# Side-chain changes in a minibinder against YkzI

The target is YkzI from Bacillaceae: MKQLMNTSLKKAGEKERTAVLRLEMDYELAVLFEAIEEKNERKMKECKQKLEKIRQELLRLKAL

The starting minibinder is: SEEELREALEKAKEIRERLEKIWEMTEDPDLKEDVEIIMALLELIARELLSDPEMIDKAENAIEIIARLVGVFEKMARREAEEKKQ

This is the structural model for those sequences.
Amino acid sequence: MKQLMNTSLKKAGEKERTAVLRLEMDYELAVLFEAIEEKNERKMKECKQKLEKIRQELLRLKAL
Amino acid sequence: SEEELREALEKAKEIRERLEKIWEMTEDPDLKEDVEIIMALLELIARELLSDPEMIDKAENAIEIIARLVGVFEKMARREAEEKKQ
């Protein structure tokens, strides 16, 4: 029973983390769009770096 | 619904095709890298949608934002191509 309970808690934690990362992804995509419109190259670079980190973490959580 | 799921996946496929054309058109390595990042994110969204269809509202929101970004990328690639022919 303890191992079944621990597995359920692990899945719930991964779902919460995934949901947070998806919200962060949507935010950074919107900021990237605005940074391109403003021609703010520093902000563009920052958003792309954050998006790449978010992508790698999402891939780790979903793809094993 | 299954119809909403199919429409979202078809839209994602259309956006991916637009991104592939931008990638082939541009010679700007920064734009190529941007396109590759967005294509990779779009692939993750499509996989999430296939594995958990309850995520469709969040997927549609992300796809809409990506579609706006792709429109900007297309303008950049088109301007680049026109400048090189002049």
């Amino acid at each position: 029973m303890k191992q079944l309970m621990n597995t359920s808690l692990k899945k719930a934690g991964e779902k919460e983390r995934t949901a947070v990362l998806r919200l962060e992804m949507d935010y950074e995509l919107a900021v990237l769009f605005e940074a391109i419109e403003e021609k703010n190259e520093r902000k563009m670079k920052e958003c792309k770096q954050k998006l790449e980190k978010i992508r790698q973490e999402l891939l780790r959580l979903k793809a094993l | 619904s299954e119809e909403e799921l199919r429409e979202a996946l078809e839209k994602a496929k259309e956006i991916r095709e637009r991104l592939e054309k931008i990638w082939e058109m541009t010679e700007d390595p920064d734009l190529k890298e941007d396109v590759e990042i967005i294509m990779a994110l779009l692939e993750l969204i499509a996989r999430e949608l296939l594995s958990d269809p309850e995520m469709i509202d969040k997927a549609e929101n992300a796809i809409e934002i990506i579609a706006r970004l792709v429109g900007v990328f297309e303008k950049m690639a088109r301007r680049e191509a026109e400048e090189k022919k002049q």

All structures and binding outcomes described here are computed, not measured.

## 1. Leu44Gly, Lys58Pro and Leu69Ile

In the starting binder, Leu44 rests against the target's Arg55 and Leu59, Lys58 has a backbone hydrogen bond to Arg22, and Leu69 contacts Leu29, Leu32 and Phe33. Changing all three is predicted to diminish binding, so the start remains the running best. No reliable complex emerges. Glycine and proline both tend to destabilize helices, but the individual effects cannot be separated.

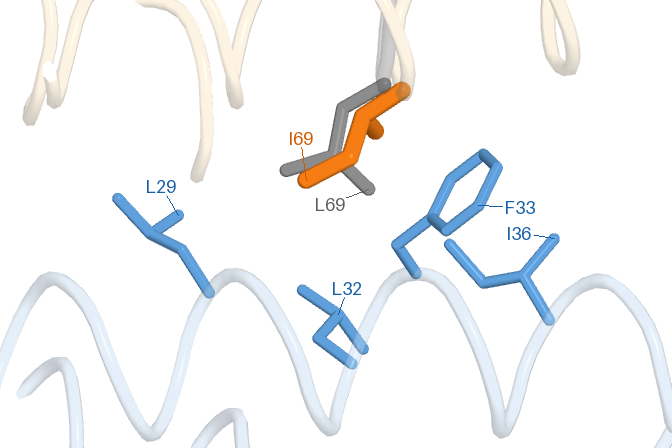
Leu69Ile beside target Leu29, Leu32, Phe33 and Ile36, with the old side chain gray, the new one orange and target residues blue. Dashes in these pictures mark polar contacts in a single prediction; the text counts only contacts that most of the models share.

## 2. Leu44Gly

Here only binder Leu44, the partner of target Arg55 and Leu59, changes. Predicted affinity is far lower, and the change is dropped. The binder's placement is again uncertain, probably because glycine removes a hydrophobic contact and loosens the second helix.

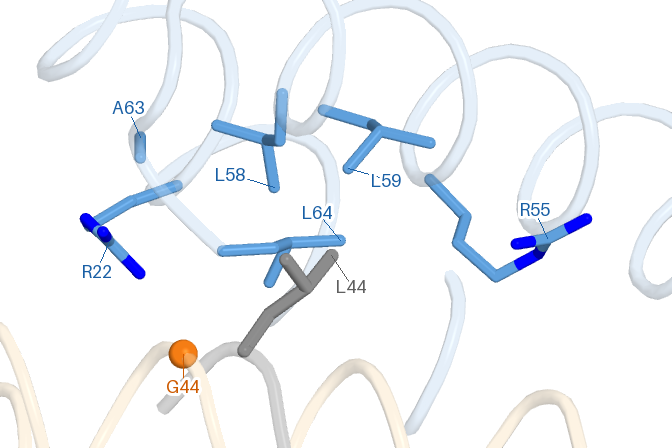
Leu44Gly near target Arg55, Leu58 and Leu59.

## 3. Ala59Tyr

Ala59, on the binder's third helix, only grazes target Arg22. With tyrosine, the modelled interface improves greatly, giving a new running best. Tyr59 lies against Arg22 and Met25 and hydrogen-bonds to Arg22, so its ring likely covers surface that alanine cannot reach. Contacts shift elsewhere too: binder Ile37 and Ala40 meet target Lys48 and Arg55, while binder Ile45 leaves Met25.

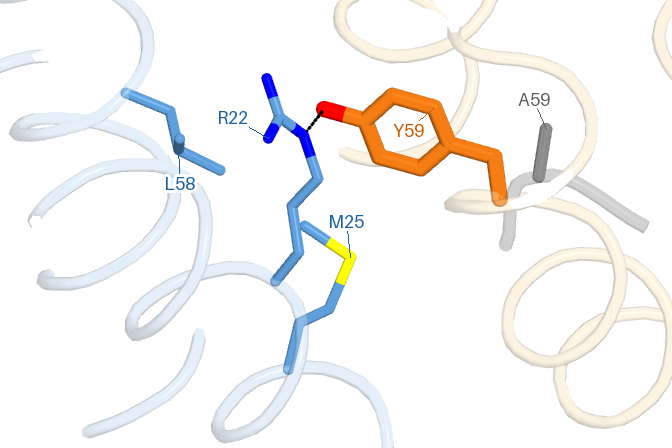
Ala59Tyr with target Arg22, Met25 and Leu58.

## 4. Asp34Thr

Binder Asp34 forms a salt bridge with target Lys48. Threonine is predicted to boost binding and is carried forward. It merely brushes Leu32 and Lys48, while binder Glu33 takes over the salt bridge. That replacement may make the aspartate dispensable, but the contacts do not clearly explain the gain.

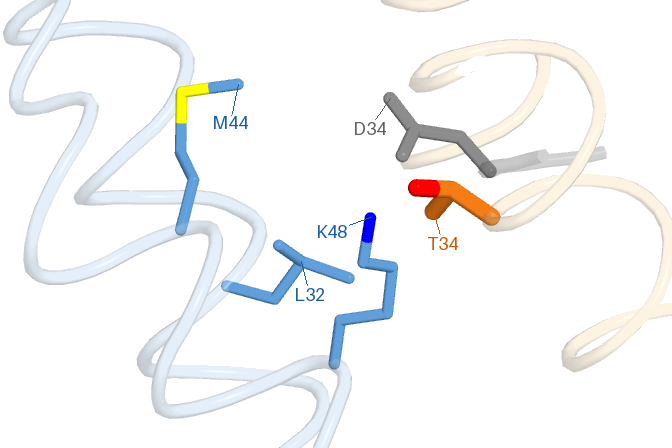
Asp34Thr with target Leu32, Met44 and Lys48.

## 5. Ile66Ala

Binder Ile66 sits against target Leu29. Shortening it leaves predicted affinity about the same, and the running best stands. Ala66 has no lasting target contact, but binder Ile38 now reaches Leu29 and may compensate.

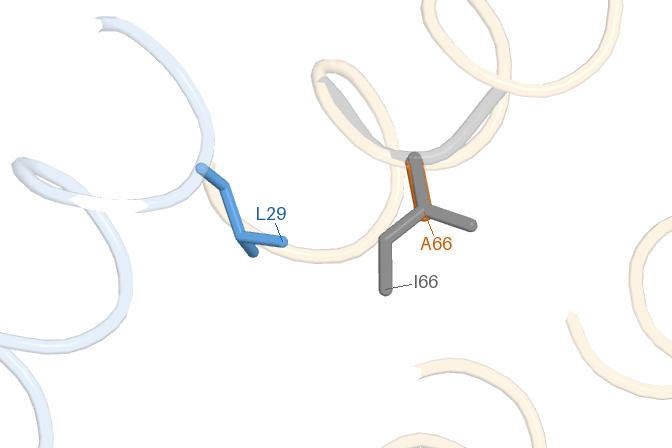
Ile66Ala beside target Leu29.

## 6. Leu44Phe, Glu48Tyr and Ile65Thr

Binder Leu44 contacts target Arg55 and Leu59, Glu48 just reaches Lys62, and Ile65 covers Asp26, Leu29 and Ala30. The modelled interface deteriorates, and none of the changes is kept. Phe44 shifts toward Leu58, Ala63 and Leu64, Tyr48 finds no stable partner, and Thr65 retains only Leu29. A poorer fit for the ring is plausible, although no single change can be blamed.

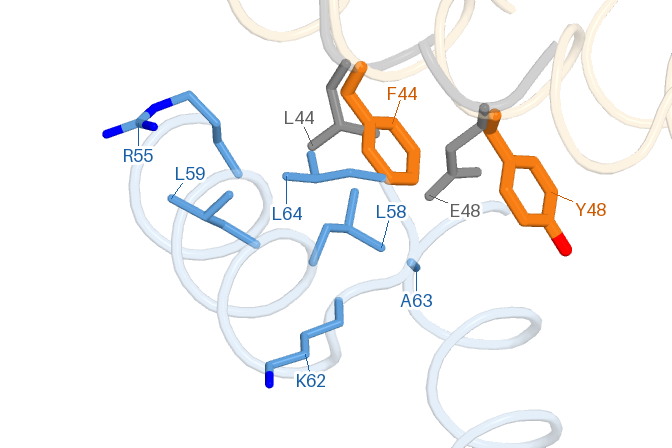
Leu44Phe and Glu48Tyr near target Arg55, Leu58, Leu59, Lys62, Ala63 and Leu64.

## 7. Val72Thr

Binder Val72 touches target Phe33 and Ile36. Threonine makes little difference to predicted binding and is not adopted. It keeps the Ile36 contact alone, suggesting that this position tolerates a polar side chain of similar shape.

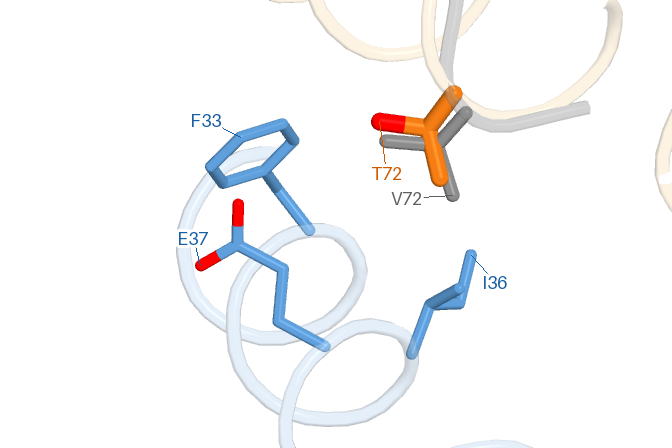
Val72Thr with target Phe33, Ile36 and Glu37.

## 8. Arg68Glu

Binder Arg68 lies along target Phe33. Reversing its charge leaves the modelled interface essentially level, so arginine stays. Glu68 also meets the ring, implying that the contact depends more on the side chain's carbon stem than on its charge.

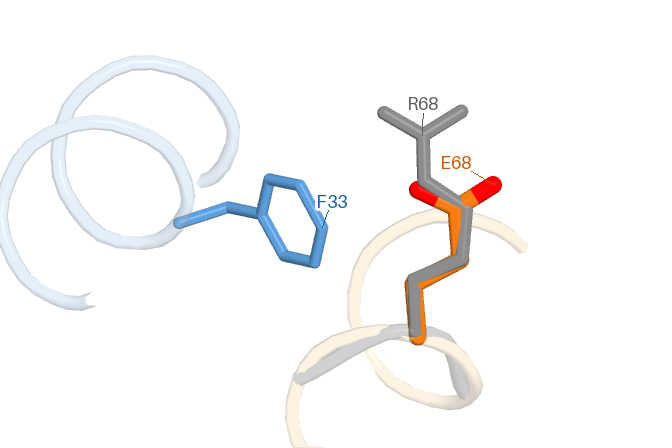
Arg68Glu beside target Phe33.

## 9. Leu44Ala

Binder Leu44, still against target Arg55 and Leu59, becomes alanine. Predicted affinity is lower, and leucine is retained. Ala44 makes no sustained target contact. Because alanine favors helices, this loss suggests that leucine's hydrophobic bulk matters in its own right.

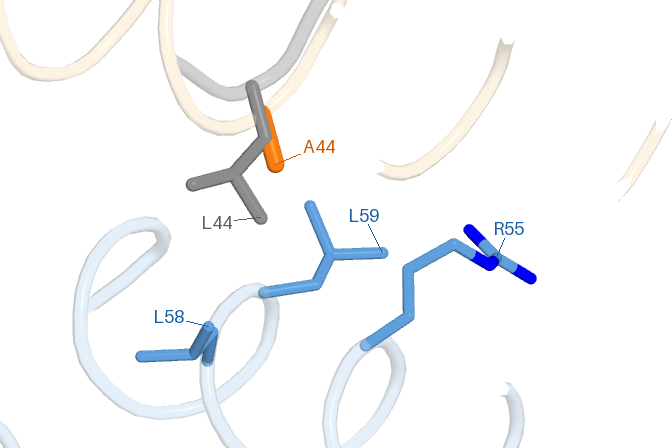
Leu44Ala facing target Arg55, Leu58 and Leu59.

## 10. Glu33Ser, Ile37Leu and Met55Leu

Binder Glu33 pairs with target Lys48, Ile37 contacts Lys48 and Leu51, and Met55 leans on Arg22. Together the changes are predicted to boost binding, and all enter the running best. Ser33 hydrogen-bonds to Lys48, Leu37 additionally reaches Glu52, and Leu55 stays on Arg22. Binder Thr34 gains a hydrogen bond to Lys48, while Glu48 and Tyr59 regain polar contacts with Arg22. A better fit around both basic residues may explain the gain, which cannot be assigned to one change.

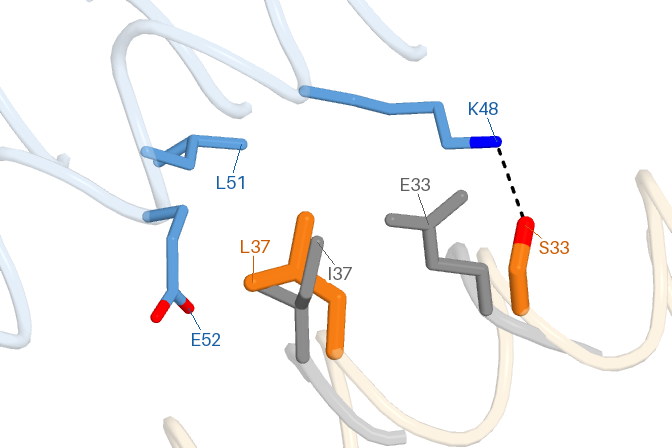
Ile37Leu and Glu33Ser with target Lys48, Leu51 and Glu52.

## 11. Leu69Ile

Binder Leu69 now contacts target Leu32 and Phe33. Predicted affinity hardly moves with isoleucine, and the running best is unchanged. Ile69 keeps both partners, so this hydrophobic patch seems to accept either branching pattern.

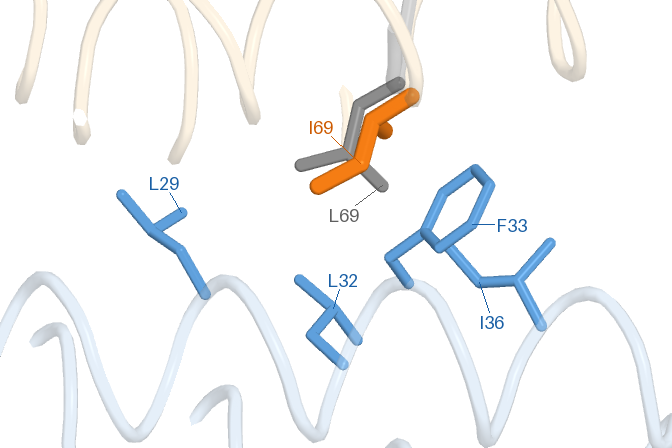
Leu69Ile among target Leu29, Leu32, Phe33 and Ile36.

## 12. Thr34Glu, Leu41Trp and Ile45Leu

Binder Thr34 hydrogen-bonds to target Lys48, Leu41 nestles against Leu51 and Arg55, and Ile45 skims Met25. The modelled interface deteriorates sharply, and the set is discarded. Glu34 forms a salt bridge with Lys48, Trp41 spreads to Met25, Ile54 and Leu58, and Leu45 still only skims Met25. Binder Ser33 and Ala62 lose their hydrogen bonds to the target. Tryptophan may crowd the interface despite its wider reach, but it is not tested alone.

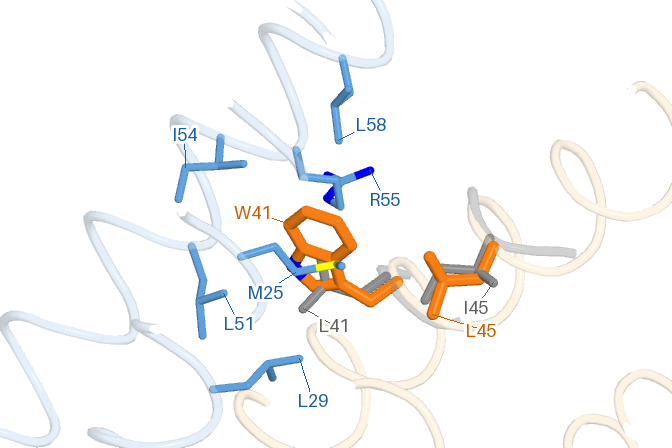
Leu41Trp and Ile45Leu near target Met25, Leu51, Ile54, Arg55 and Leu58.

## 13. Glu48Gln

Binder Glu48 forms a salt bridge with target Arg22 and touches Lys62. Removing its charge has no clear effect on predicted binding, so glutamate remains. Gln48 keeps only the Lys62 contact, suggesting that the salt bridge contributes little.

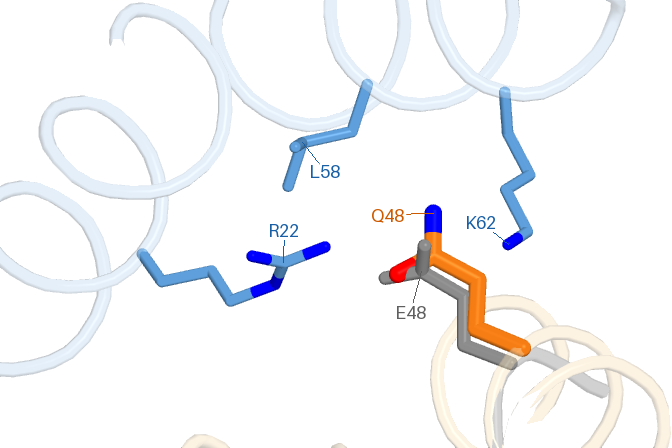
Glu48Gln with target Arg22, Leu58 and Lys62.

## 14. Glu48Gln, Ile65Leu and Val72Ala

Binder Glu48 engages target Arg22 and Lys62, Ile65 spans Asp26, Leu29 and Ala30, and Val72 touches Phe33. Predicted affinity is about level, and the running best holds. The Arg22 salt bridge disappears again, but Leu65 and Ala72 preserve their predecessors' partners, which probably accounts for the tolerance.

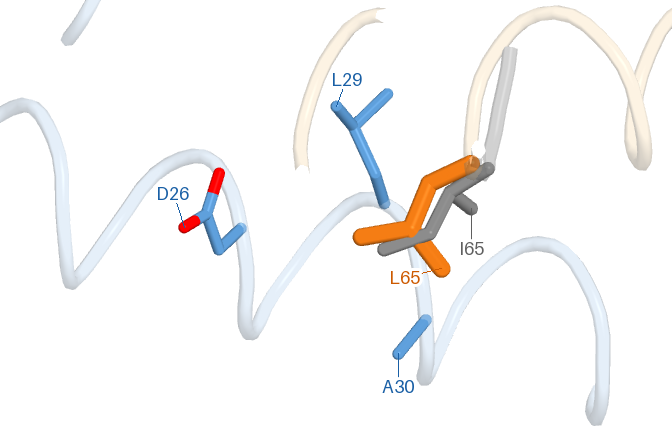
Ile65Leu against target Asp26, Leu29 and Ala30.

## 15. Asn61Lys

Binder Asn61 makes only glancing contact with target Asp26. With lysine the modelled interface is much the same, and the change is not kept. Lys61 lies against Asp26 without forming a salt bridge, which may be why the opposite charge brings no benefit.

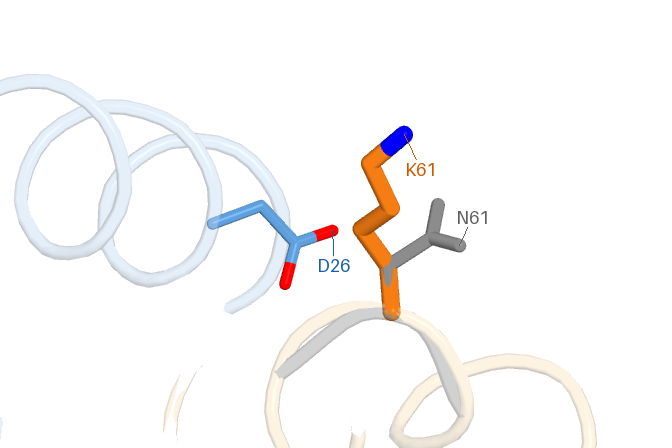
Asn61Lys beside target Asp26.

## 16. Ser33Gln, Ala40Glu and Ile65Asn

Binder Ser33 hydrogen-bonds to target Lys48, Ala40 touches Arg55, and Ile65 covers Asp26, Leu29 and Ala30. Predicted binding is roughly unchanged, as is the running best. Gln33 scarcely reaches Lys48, and Glu40 gains a salt bridge with Arg55 but approaches the like-charged Glu52. Asn65 hydrogen-bonds to the Asp26 backbone while keeping Leu29 and Ala30. These gains and losses may cancel.

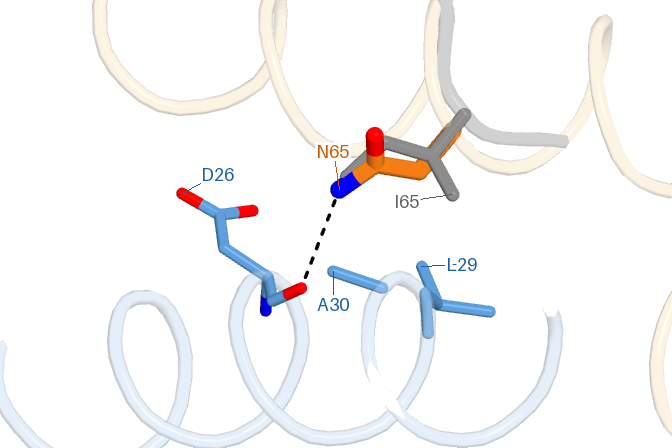
Ile65Asn with target Asp26, Leu29 and Ala30.

## 17. Leu41Lys

Binder Leu41 sits against target Leu51 and Arg55. Lysine is predicted to diminish binding severely and is rejected. No dependable binding arrangement is found, probably because a positive charge is poorly suited to a hydrophobic site bordered by arginine.

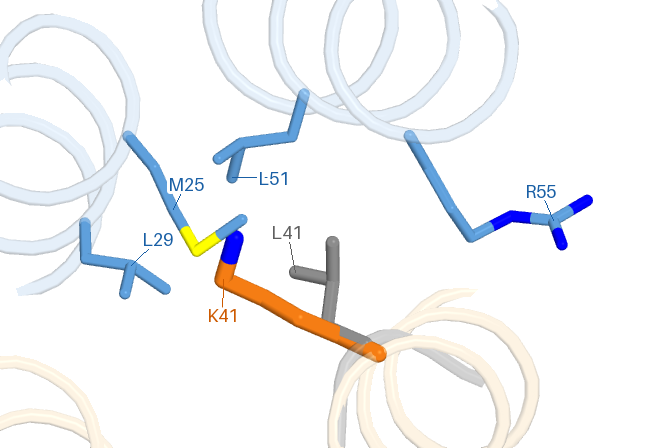
Leu41Lys, overlaid on the earlier design's pose, with target Met25, Leu29, Leu51 and Arg55.

## What the predictions favor

The best design overall comes from step 10 and carries Glu33Ser, Asp34Thr, Ile37Leu, Met55Leu and Ala59Tyr. Its interface is modelled with confidence, and its predicted affinity is far higher than that of the start.

Its sequence is: SEEELREALEKAKEIRERLEKIWEMTEDPDLKSTVELIMALLELIARELLSDPELIDKYENAIEIIARLVGVFEKMARREAEEKKQ

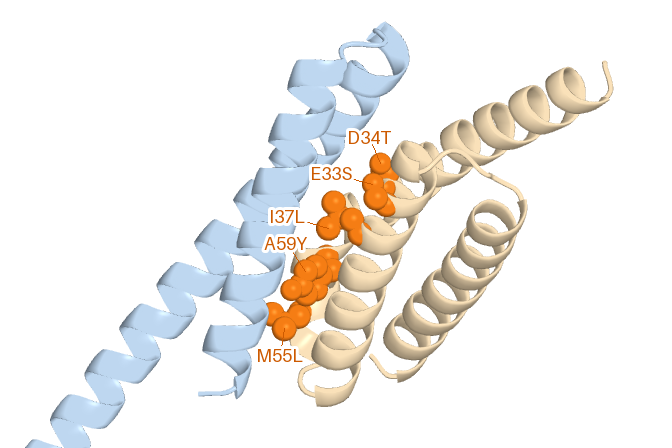
The whole final complex, with the target pale blue, the binder pale orange and side chains that differ from the start shown as orange spheres.

On the binder's second helix, the predictions favor leucines at positions 41 and 44, facing target Leu51, Arg55, Leu58 and Leu59. Lysine at 41 and glycine or alanine at 44 should be avoided. Aromatic residues at either position are doubtful, having been tried only in combinations that lower predicted affinity. Near target Lys48, threonine is preferred to aspartate at binder position 34, while Ser33 and Leu37 are supported only as a group with Leu55.

On the third helix, the clearest preference is tyrosine over alanine at 59, covering target Arg22 and Met25. Binder positions 65, 66, 68, 69 and 72 line the largely hydrophobic stretch from target Leu29 to Phe33 but accept some smaller, polar or differently branched side chains. Altering the charge at binder position 48, 61 or 68 brings no predicted gain. In these models, YkzI rewards well-fitted hydrophobic and aromatic contacts more than additional salt bridges.